Designing an antibody Fv against a Micrococcales DUF4440 protein

This site poses a mixed chemical problem: aromatic rings that suit nonpolar packing lie among polar side chains, acids and glycines, and any polar group a binder buries needs a new hydrogen-bond partner. The target is a DUF4440 domain-containing protein from Micrococcales, possibly just one domain of it. All structures and binding outcomes here are computed, and none is measured.

Target: MAGDVAELDSILADEFTLTHMTGYVQSKAEWLDAIDTGQMQYHRMETMEATINTEGTTPGLTARTLTDATIWGSRATWRLTLRSWFEPHEDEWVITRTVASTW

Starting Fv: VH: QVQLQQSDAELVKPGASVKISCKASGYTFTDDFMHWVKQKPEQGLEWIGYINPYSGKTKYNEKFKGKATLTADKSSSTAYMQLNSLTSEDSAVYFCKMVSGSYWGQGTTLTVSS VL: DIVMTQSQKFMSTSLGNRVSVTCKASQNLYKVYAWFQQKPGQSPKTLIYSISPRISGVPDRFTGSGSGTDFTLTINNVQSEDLAEYFCQQIFKFPFTFGGGTKLEIK

A model of the two together, with the target as the first chain:
Amino acid sequence: MAGDVAELDSILADEFTLTHMTGYVQSKAEWLDAIDTGQMQYHRMETMEATINTEGTTPGLTARTLTDATIWGSRATWRLTLRSWFEPHEDEWVITRTVASTW
Amino acid sequence: QVQLQQSDAELVKPGASVKISCKASGYTFTDDFMHWVKQKPEQGLEWIGYINPYSGKTKYNEKFKGKATLTADKSSSTAYMQLNSLTSEDSAVYFCKMVSGSYWGQGTTLTVSS
Amino acid sequence: DIVMTQSQKFMSTSLGNRVSVTCKASQNLYKVYAWFQQKPGQSPKTLIYSISPRISGVPDRFTGSGSGTDFTLTINNVQSEDLAEYFCQQIFKFPFTFGGGTKLEIK
């Protein structure tokens, strides 16, 4: 999964933000750069539960995951709840925001 | 178990170059970034830069651009730091360090003396 | 560059005491920092990454706390082997930067 910055770029809106469990909000450019520089290294992700929420034009996904990652130098299996929101872009859906918390 | 084994201490003259090695074992070398740190008693610890052994990409602290060159050899699982145009200010202990976890090399002492 | 300041260069204590090493950052790090121990003649050893669980092999008596810009490494029940220099490091933004260190002496 590491080093797949181009593929991530294609599924994220230009204004995408990632809110880390620490409360820090990263822009799309910051997050992709953090992956490219090794500050964020994602080794494996398993989805344990997922809930889809469809409302108007802004559908959401809430997923409980087990993520094996190195996050700012600390490698662990992180128990993350990821809340993501989507918007249409041409004939595809892109992610506009993801908020991570712990479970 | 993870180990980072650095090359032996060096005594060199001003103006020379030196290449310090850091051999990794106990993990897949290309799965993590390798960082380098300089330590002087009066100036403390300074981050030099990193190399991604998978891609060869590097990033340097601006203070060390032109001074340090980081390389990696995938086949030998060894990272290298070359220091050029040595002066007495380069006399220090140099460490390699993995990003993931708590693993540091044992350090390589460089003494630049005329 | 983010400046990391350890205002106390030296601290002295006795066996069994509790000691606190402090570190201040020039900006909010969002808990993205680490503490290192360096015993005389040895390489540094990572004690704590603030955002994650304790590193294997590090005694329970080492704990980290703090928020925003002010961080503390607490050593409970100080032992003779804790004679070392302690450094904080921010790992939030490049270039990564270290505190100046705090040398702990055991009386």
């Amino acid at each position: 999964m590491a080093g797949d910055v181009a593929e991530l770029d294609s599924i994220l809106a230009d204004e995408f933000t990632l809110t880390h469990m620490t409360g820090y909000v990263q822009s799309k450019a910051e997050w992709l750069d953090a992956i490219d520089t090794g500050q964020m290294q994602y080794h494996r992700m398993e989805t344990m539960e997922a809930t889809i929420n469809t409302e108007g034009t802004t559908p959401g996904l809430t997923a409980r995951t087990l993520t094996d990652a190195t996050i700012w130098g600390s490698r662990a299996t992180w128990r993350l709840t990821l809340r993501s929101w989507f918007e249409p872009h041409e004939d595809e859906w892109v992610i506009t925001r993801t908020v991570a918390s712990t479970w | 178990q993870v180990q980072l084994q650095q090359s032996d201490a060096e005594l060199v003259k001003p103006g020379a170059s030196v290449k310090i090695s850091c051999k990794a074992s106990g993990y897949t070398f290309t799965d993590d970034f390798m960082h380098w740190v300089k330590q002087k008693p009066e100036q403390g610890l300074e981050w030099i830069g990193y190399i991604n052994p998978y891609s060869g990409k590097t990033k340097y602290n601006e203070k060390f651009k032109g001074k340090a060159t980081l390389t990696a050899d995938k086949s030998s699982s060894t990272a290298y730091m070359q220091l050029n145009s040595l002066t007495s200010e380069d006399s220090a202990v140099y460490f390699c360090k993995m990003v993931s976890g708590s693993y540091w090399g044992q350090g390589t002492t460089l003494t630049v003396s005329s | 560059d983010i400046v990391m300041t350890q205002s106390q260069k030296f601290m002295s204590t006795s066996l069994g005491n509790r000691v606190s090493v402090t570190c201040k950052a020039s900006q909010n790090l969002y808990k993205v920092y680490a503490w290192f121990q360096q015993k005389p003649g040895q390489s540094p050893k990572t004690l704590i990454y603030s955002i994650s669980p304790r590193i294997s092999g590090v005694p329970d008596r080492f704990t980290g706390s703090g928020s925003g810009t002010d961080f503390t490494l607490t050593i409970n029940n100080v032992q003779s082997e804790d004679l070392a220099e302690y450094f904080c490091q921010q790992i939030f933004k490049f270039p990564f930067t270290f505190g100046g260190g705090t040398k702990l002496e055991i009386k």

Numbering runs sequentially along each chain rather than following an antibody scheme. Binder residues and changes are marked VH or VL; unmarked residues are the target's. Each trial modifies the best design so far, called the reference, and is compared with it.

1. VH Val99Asn with VL Ile91Val is predicted to improve binding. In CDR-H3, VH Val99 only grazes the target, whereas asparagine hydrogen-bonds to the Gly38 backbone, plausibly a better use of this polar spot. VH Ser100 also gains a bond to Gln41 and packing against Thr70. The smaller VL Val91 keeps the backbone bond to Gln39 and the contact with Trp72. Both changes enter the reference.

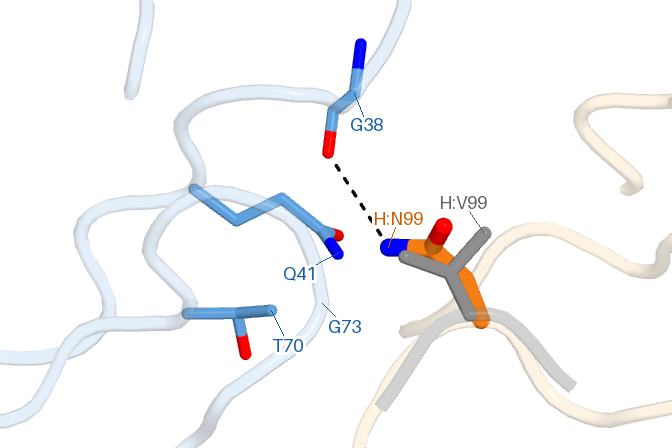
VH Val99Asn near Gly38, Gln41, Thr70 and Gly73, with the old side chain gray, the new one orange and target residues blue. Throughout, dashed lines are the polar contacts of just the one model drawn; the text goes by what most predictions agree on, which may be fewer bonds.

2. With VL Tyr30Glu and VL Phe92Tyr, predicted affinity is much lower. Both original rings rest against Tyr24, and VL Phe92 also meets Trp72. The variant has no reliable pose, but a charge and an extra hydroxyl may suit this aromatic patch poorly. The reference stands.

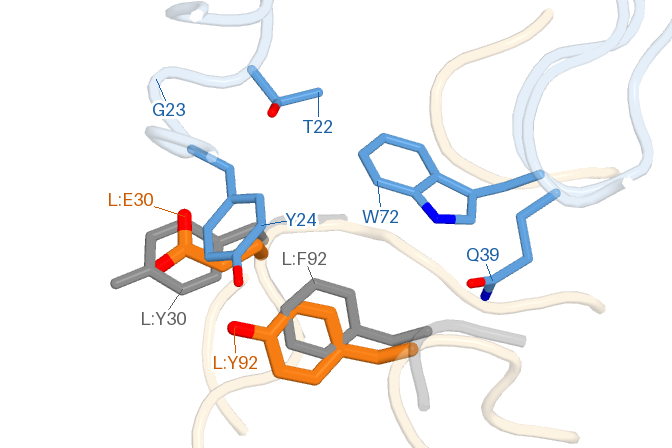
VL Phe92Tyr and VL Tyr30Glu overlaid on the earlier pose, near Tyr24, Gln39 and Trp72.

3. VH Ser100Leu plus VL Ser52Asn is computed to be highly unfavorable and is dropped. VH Ser100 hydrogen-bonds to Gln41 and Thr70, which leucine's side chain cannot do, while VL Ser52 bonds to Ser74 beside Trp78. Lost bonds or added bulk could be responsible, though no dependable pose emerges to show which.

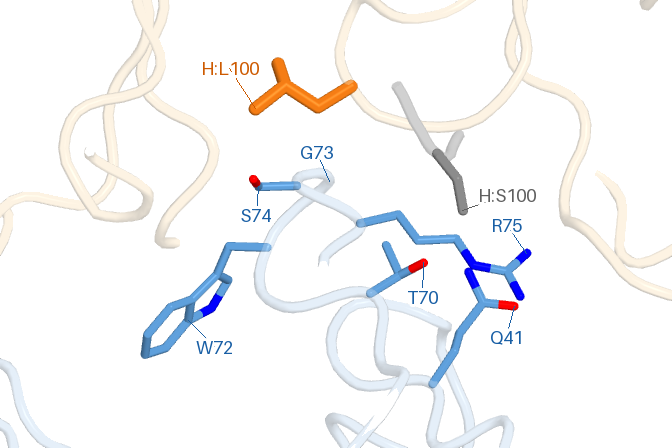
VH Ser100Leu overlaid on the earlier pose, near Gln41, Thr70 and Arg75.

4. VH Asp32Ser and VL Tyr49Phe are expected to hurt badly, so neither stays. In the reference, VH Asp32 bonds to Gln41 and the framework residue VL Tyr49 to the Gly73 backbone. Serine has less reach and phenylalanine lacks the hydroxyl, so both bonds may be at risk; the variant's placement is too uncertain to say.

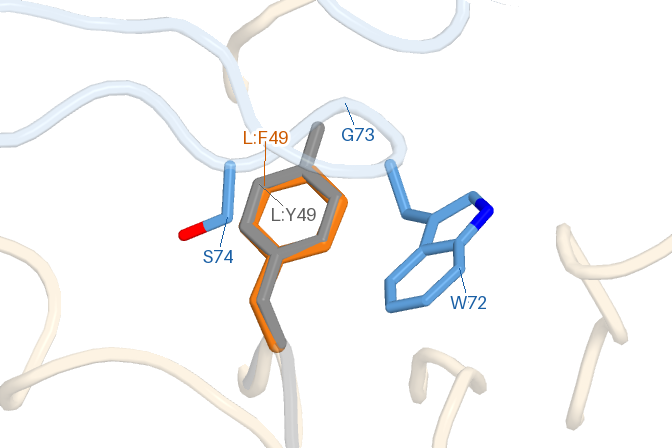
VL Tyr49Phe beside Trp72, Gly73 and Ser74.

5. Combining VH Asn99Gln with VL Tyr30Thr is predicted to destabilize the complex severely. Glutamine's extra methylene could misplace the amide that bonds to Gly38, and threonine offers Tyr24 no ring. Without a trustworthy pose, both remain inferences. The pair is discarded.

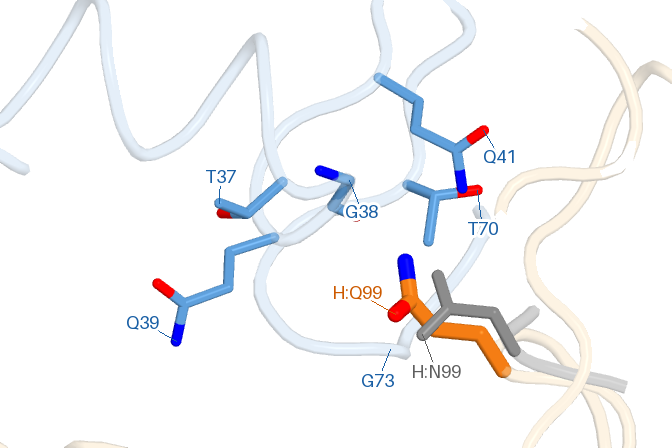
VH Asn99Gln overlaid on the earlier pose, near Gly38, Gln39 and Gln41.

6. VL Lys93Arg with VL Phe94Tyr is computed to be favorable. In CDR-L3, arginine preserves lysine's salt bridge to Glu30 and hydrogen bond to Tyr24. Tyrosine retains the packing against Thr37 and Gln39 and adds a bond to the Thr37 backbone. That bond is an attractive explanation, although arginine may contribute too. Both are carried forward.

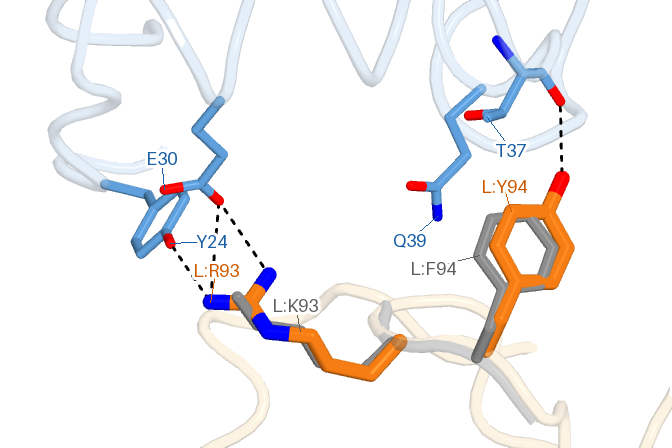
VL Lys93Arg and VL Phe94Tyr with Tyr24, Glu30, Thr37 and Gln39.

7. VL Val91His and VL Phe96Gly leave predicted affinity about the same. Histidine keeps the backbone bond to Gln39, packs against Trp72 and bonds to its backbone. Glycine gives up only the phenylalanine's glancing contact with Gln39. Either both effects are small or they cancel, and the reference is unchanged.

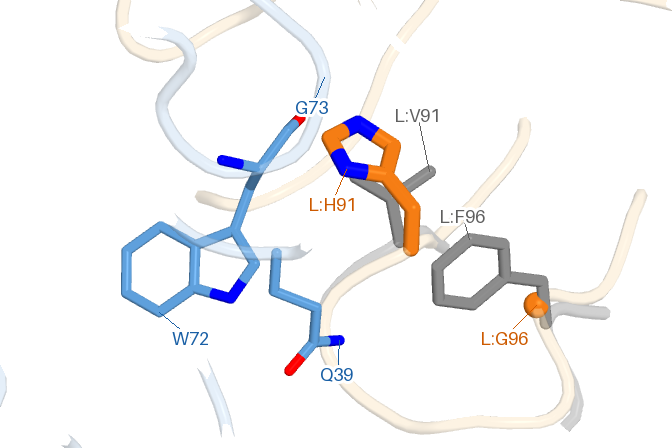
VL Val91His and VL Phe96Gly near Gln39, Trp72 and Gly73.

8. Predicted affinity is higher with VL Tyr30His and VL Phe96Trp, and both join the reference. In CDR-L1, histidine packs against Tyr24 as tyrosine does. VL Trp96 makes no consistent target contact, and VL Tyr49 loses its bond to Gly73. The contacts do not explain the gain.

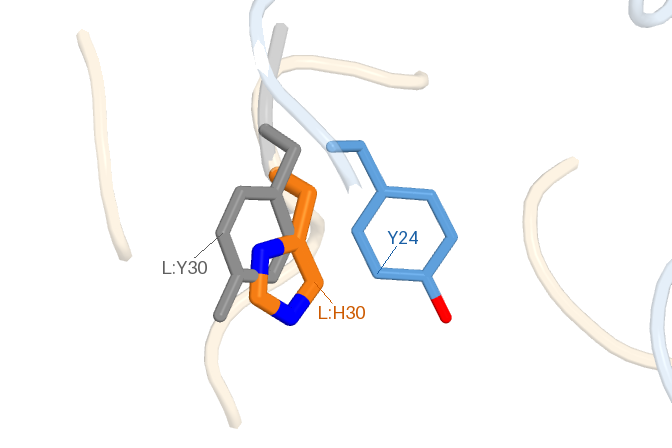
VL Tyr30His beside Tyr24.

9. VH Ser55Asn with VL Tyr49His is computed to be roughly neutral and is not kept. Neither residue at VH 55 steadily engages the target. VL His49 trades packing on Gly73 for packing and a backbone bond at Trp72, while staying against Ser74. A different polar ring apparently serves this loop comparably well.

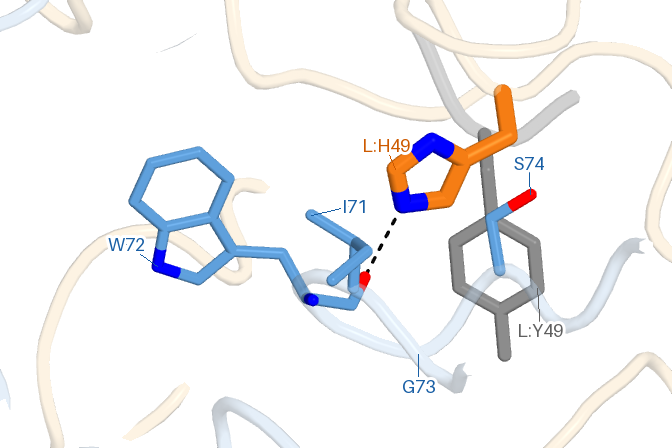
VL Tyr49His near Ile71, Trp72, Gly73 and Ser74.

10. VH Gly101Tyr and VL His30Phe are predicted to impair binding. VH Gly101 makes a backbone-to-backbone hydrogen bond with Gly73, whereas tyrosine merely brushes Arg75. Phenylalanine still packs against Tyr24, so suspicion falls mainly on the lost glycine, which may allow the two backbones to approach closely. The reference holds.

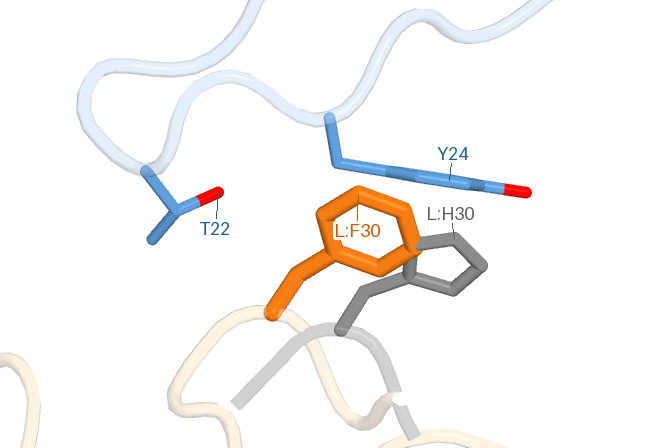
VL His30Phe near Thr22 and Tyr24.

11. For VH Phe33Leu with VL Tyr94Trp, predicted affinity is far lower, and both are set aside. The original rings each contact Thr37, with VH Phe33 also covering Gly38 and Gln41. Leucine lacks that flat face, and tryptophan is bulkier than tyrosine and has no hydroxyl. Either could spoil the fit, but the pose is unresolved.

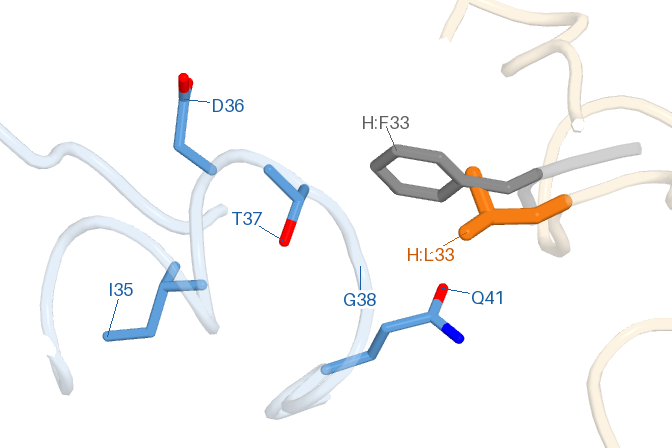
VH Phe33Leu near Asp36, Thr37, Gly38 and Gln41.

12. VL Phe92Trp with VL Arg93Asn is expected to hurt. Tryptophan retains the packing on Tyr24 and Trp72 and the backbone bond to Gln39. The short, neutral asparagine loses both the Glu30 salt bridge and the Tyr24 bond, making it the likelier cause. VL Pro53 gains contact with Trp78, but the reference stays ahead.

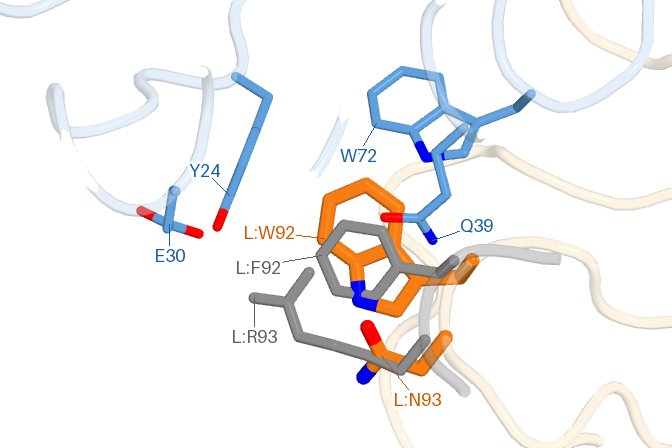
VL Phe92Trp and VL Arg93Asn with Tyr24, Glu30, Gln39 and Trp72.

13. VL Val32Ser plus VL Tyr94Phe is predicted to destabilize the complex greatly and is dropped. Phenylalanine keeps Gln39 but loses both its packing and the tyrosine's bond at Thr37. Serine still touches Trp72, with less nonpolar surface than valine. VL Ile51 also leaves Ile71, while VL Lys31 meets Thr22. Earlier references accommodate VL Phe94, so the serine may share the blame.

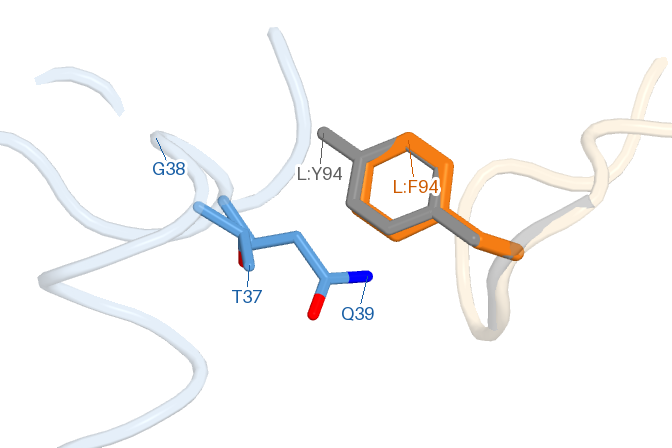
VL Tyr94Phe near Thr37, Gly38 and Gln39.

14. VH Tyr50Ala with VL Tyr94Lys is computed to be very unfavorable. Lysine forms a salt bridge with Asp33 and bonds to Thr37 and Gln39, but alanine gives up the packing on Thr37. Other contacts shift: VH Asp32 and VH Ser100 lose Gln41, and VL Phe92 loses Trp72. The new interactions apparently cannot replace the two rings and the arrangement they support. Neither change is kept.

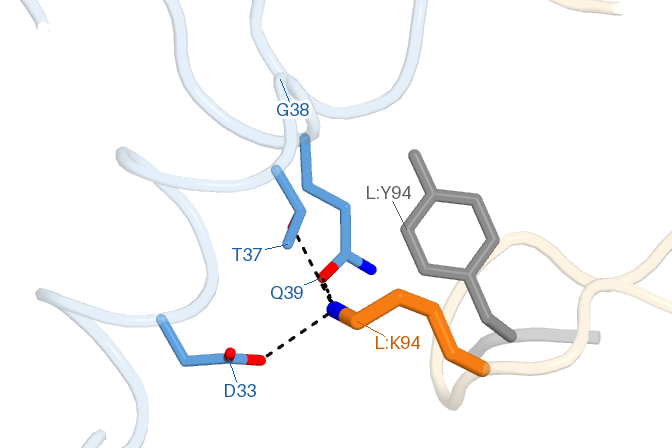
VL Tyr94Lys with Asp33, Thr37, Gly38 and Gln39.

15. VL Ile51Val and VL Ser52Ala make little difference to predicted binding, so the reference remains. In CDR-L2, valine contacts Thr22 in place of isoleucine's Ile71, Trp72, Ser74 and Trp78, while VL Pro53 picks up Trp78. VL Ser52 is by now only in light contact, as is alanine. This edge seems able to repack.

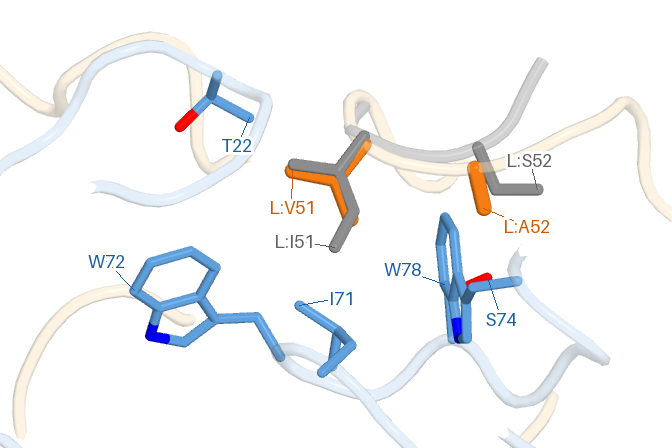
VL Ile51Val and VL Ser52Ala near Thr22, Ile71, Trp72, Ser74 and Trp78.

16. VH Asn99Tyr with VL Phe92Asp is predicted to impair binding sharply and is discarded. Tyrosine packs widely and bonds to the backbones of Gln39, Trp72 and Gly73, replacing the Gly38 bond. Aspartate keeps the backbone bond to Gln39 but loses the packing on Tyr24 and Trp72. Losing that ring, crowding at VH 99, or both may outweigh the added contacts.

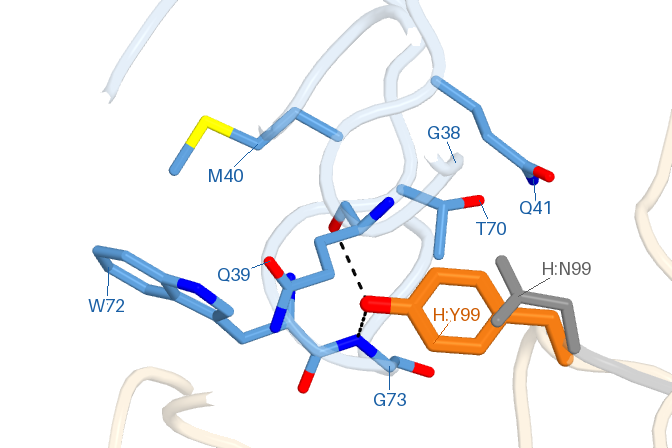
VH Asn99Tyr among Gly38, Gln39, Gln41, Thr70, Trp72 and Gly73.

17. VH Asn99Asp and VL Val32Leu are expected to hurt greatly, and neither is adopted. Aspartate has asparagine's shape but cannot donate a hydrogen bond to a backbone carbonyl, the likely partner at Gly38. Leucine could crowd Trp72 where valine fits. No convincing pose is available to check either idea.

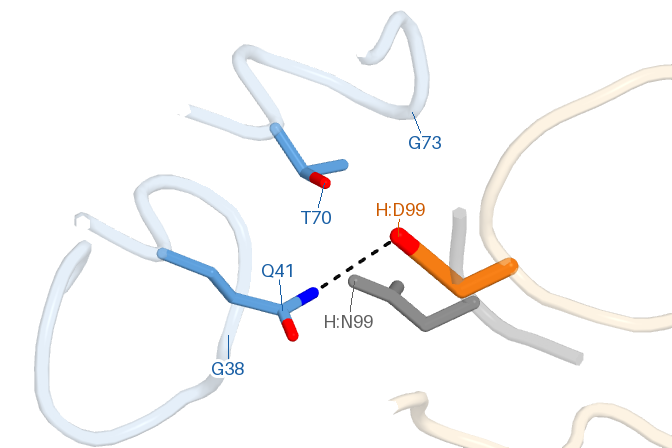
VH Asn99Asp near Gly38, Gln41, Thr70 and Gly73.

The best design overall comes from trial 8 and carries VH Val99Asn with VL Tyr30His, Ile91Val, Lys93Arg, Phe94Tyr and Phe96Trp. Its predicted affinity is much higher than the starting design's, with moderate confidence in the modelled interface.

Final Fv: VH: QVQLQQSDAELVKPGASVKISCKASGYTFTDDFMHWVKQKPEQGLEWIGYINPYSGKTKYNEKFKGKATLTADKSSSTAYMQLNSLTSEDSAVYFCKMNSGSYWGQGTTLTVSS VL: DIVMTQSQKFMSTSLGNRVSVTCKASQNLHKVYAWFQQKPGQSPKTLIYSISPRISGVPDRFTGSGSGTDFTLTINNVQSEDLAEYFCQQVFRYPWTFGGGTKLEIK

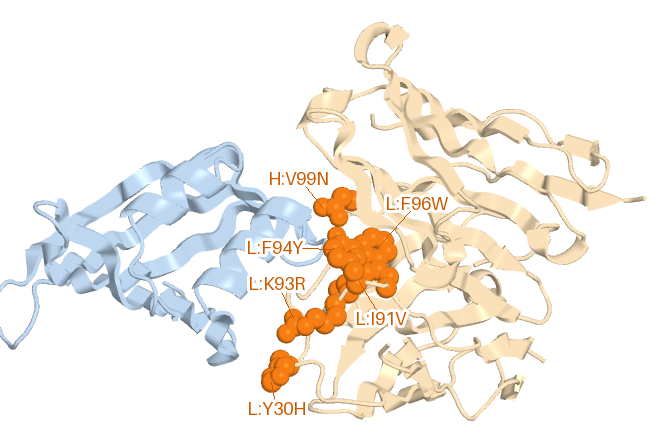
The final complex, with the target pale blue, the binder pale orange and side chains that differ from the start as orange spheres.

Every trial pairs two changes, so single-position preferences are inferred. The predictions favor aromatic packing around Thr37 from VH Phe33, VH Tyr50 and VL Tyr94, with the last also bonding to the backbone. They favor rings against Tyr24 at VL 30 and VL 92, and a compact nonpolar VL Val32 beside Trp72. A long cation at VL 93 reaches Glu30, while VH Lys57, never varied, pairs with Asp36. CDR-H3 appears to need small residues with well-placed hydrogen bonds: VH Asn99 to Gly38, VH Ser100 to Gln41 and Thr70, and VH Gly101 to Gly73. VH Asp32 adds another bond to Gln41.

VL 51, 52, 91 and 96 look more tolerant, and VL 49 accepts either tyrosine or histidine. The predictions argue against enlarging the CDR-H3 residues, putting acids against the Tyr24 and Trp72 patch, removing the charge at VL 93, or trading the rings around Thr37 for extra polar contacts.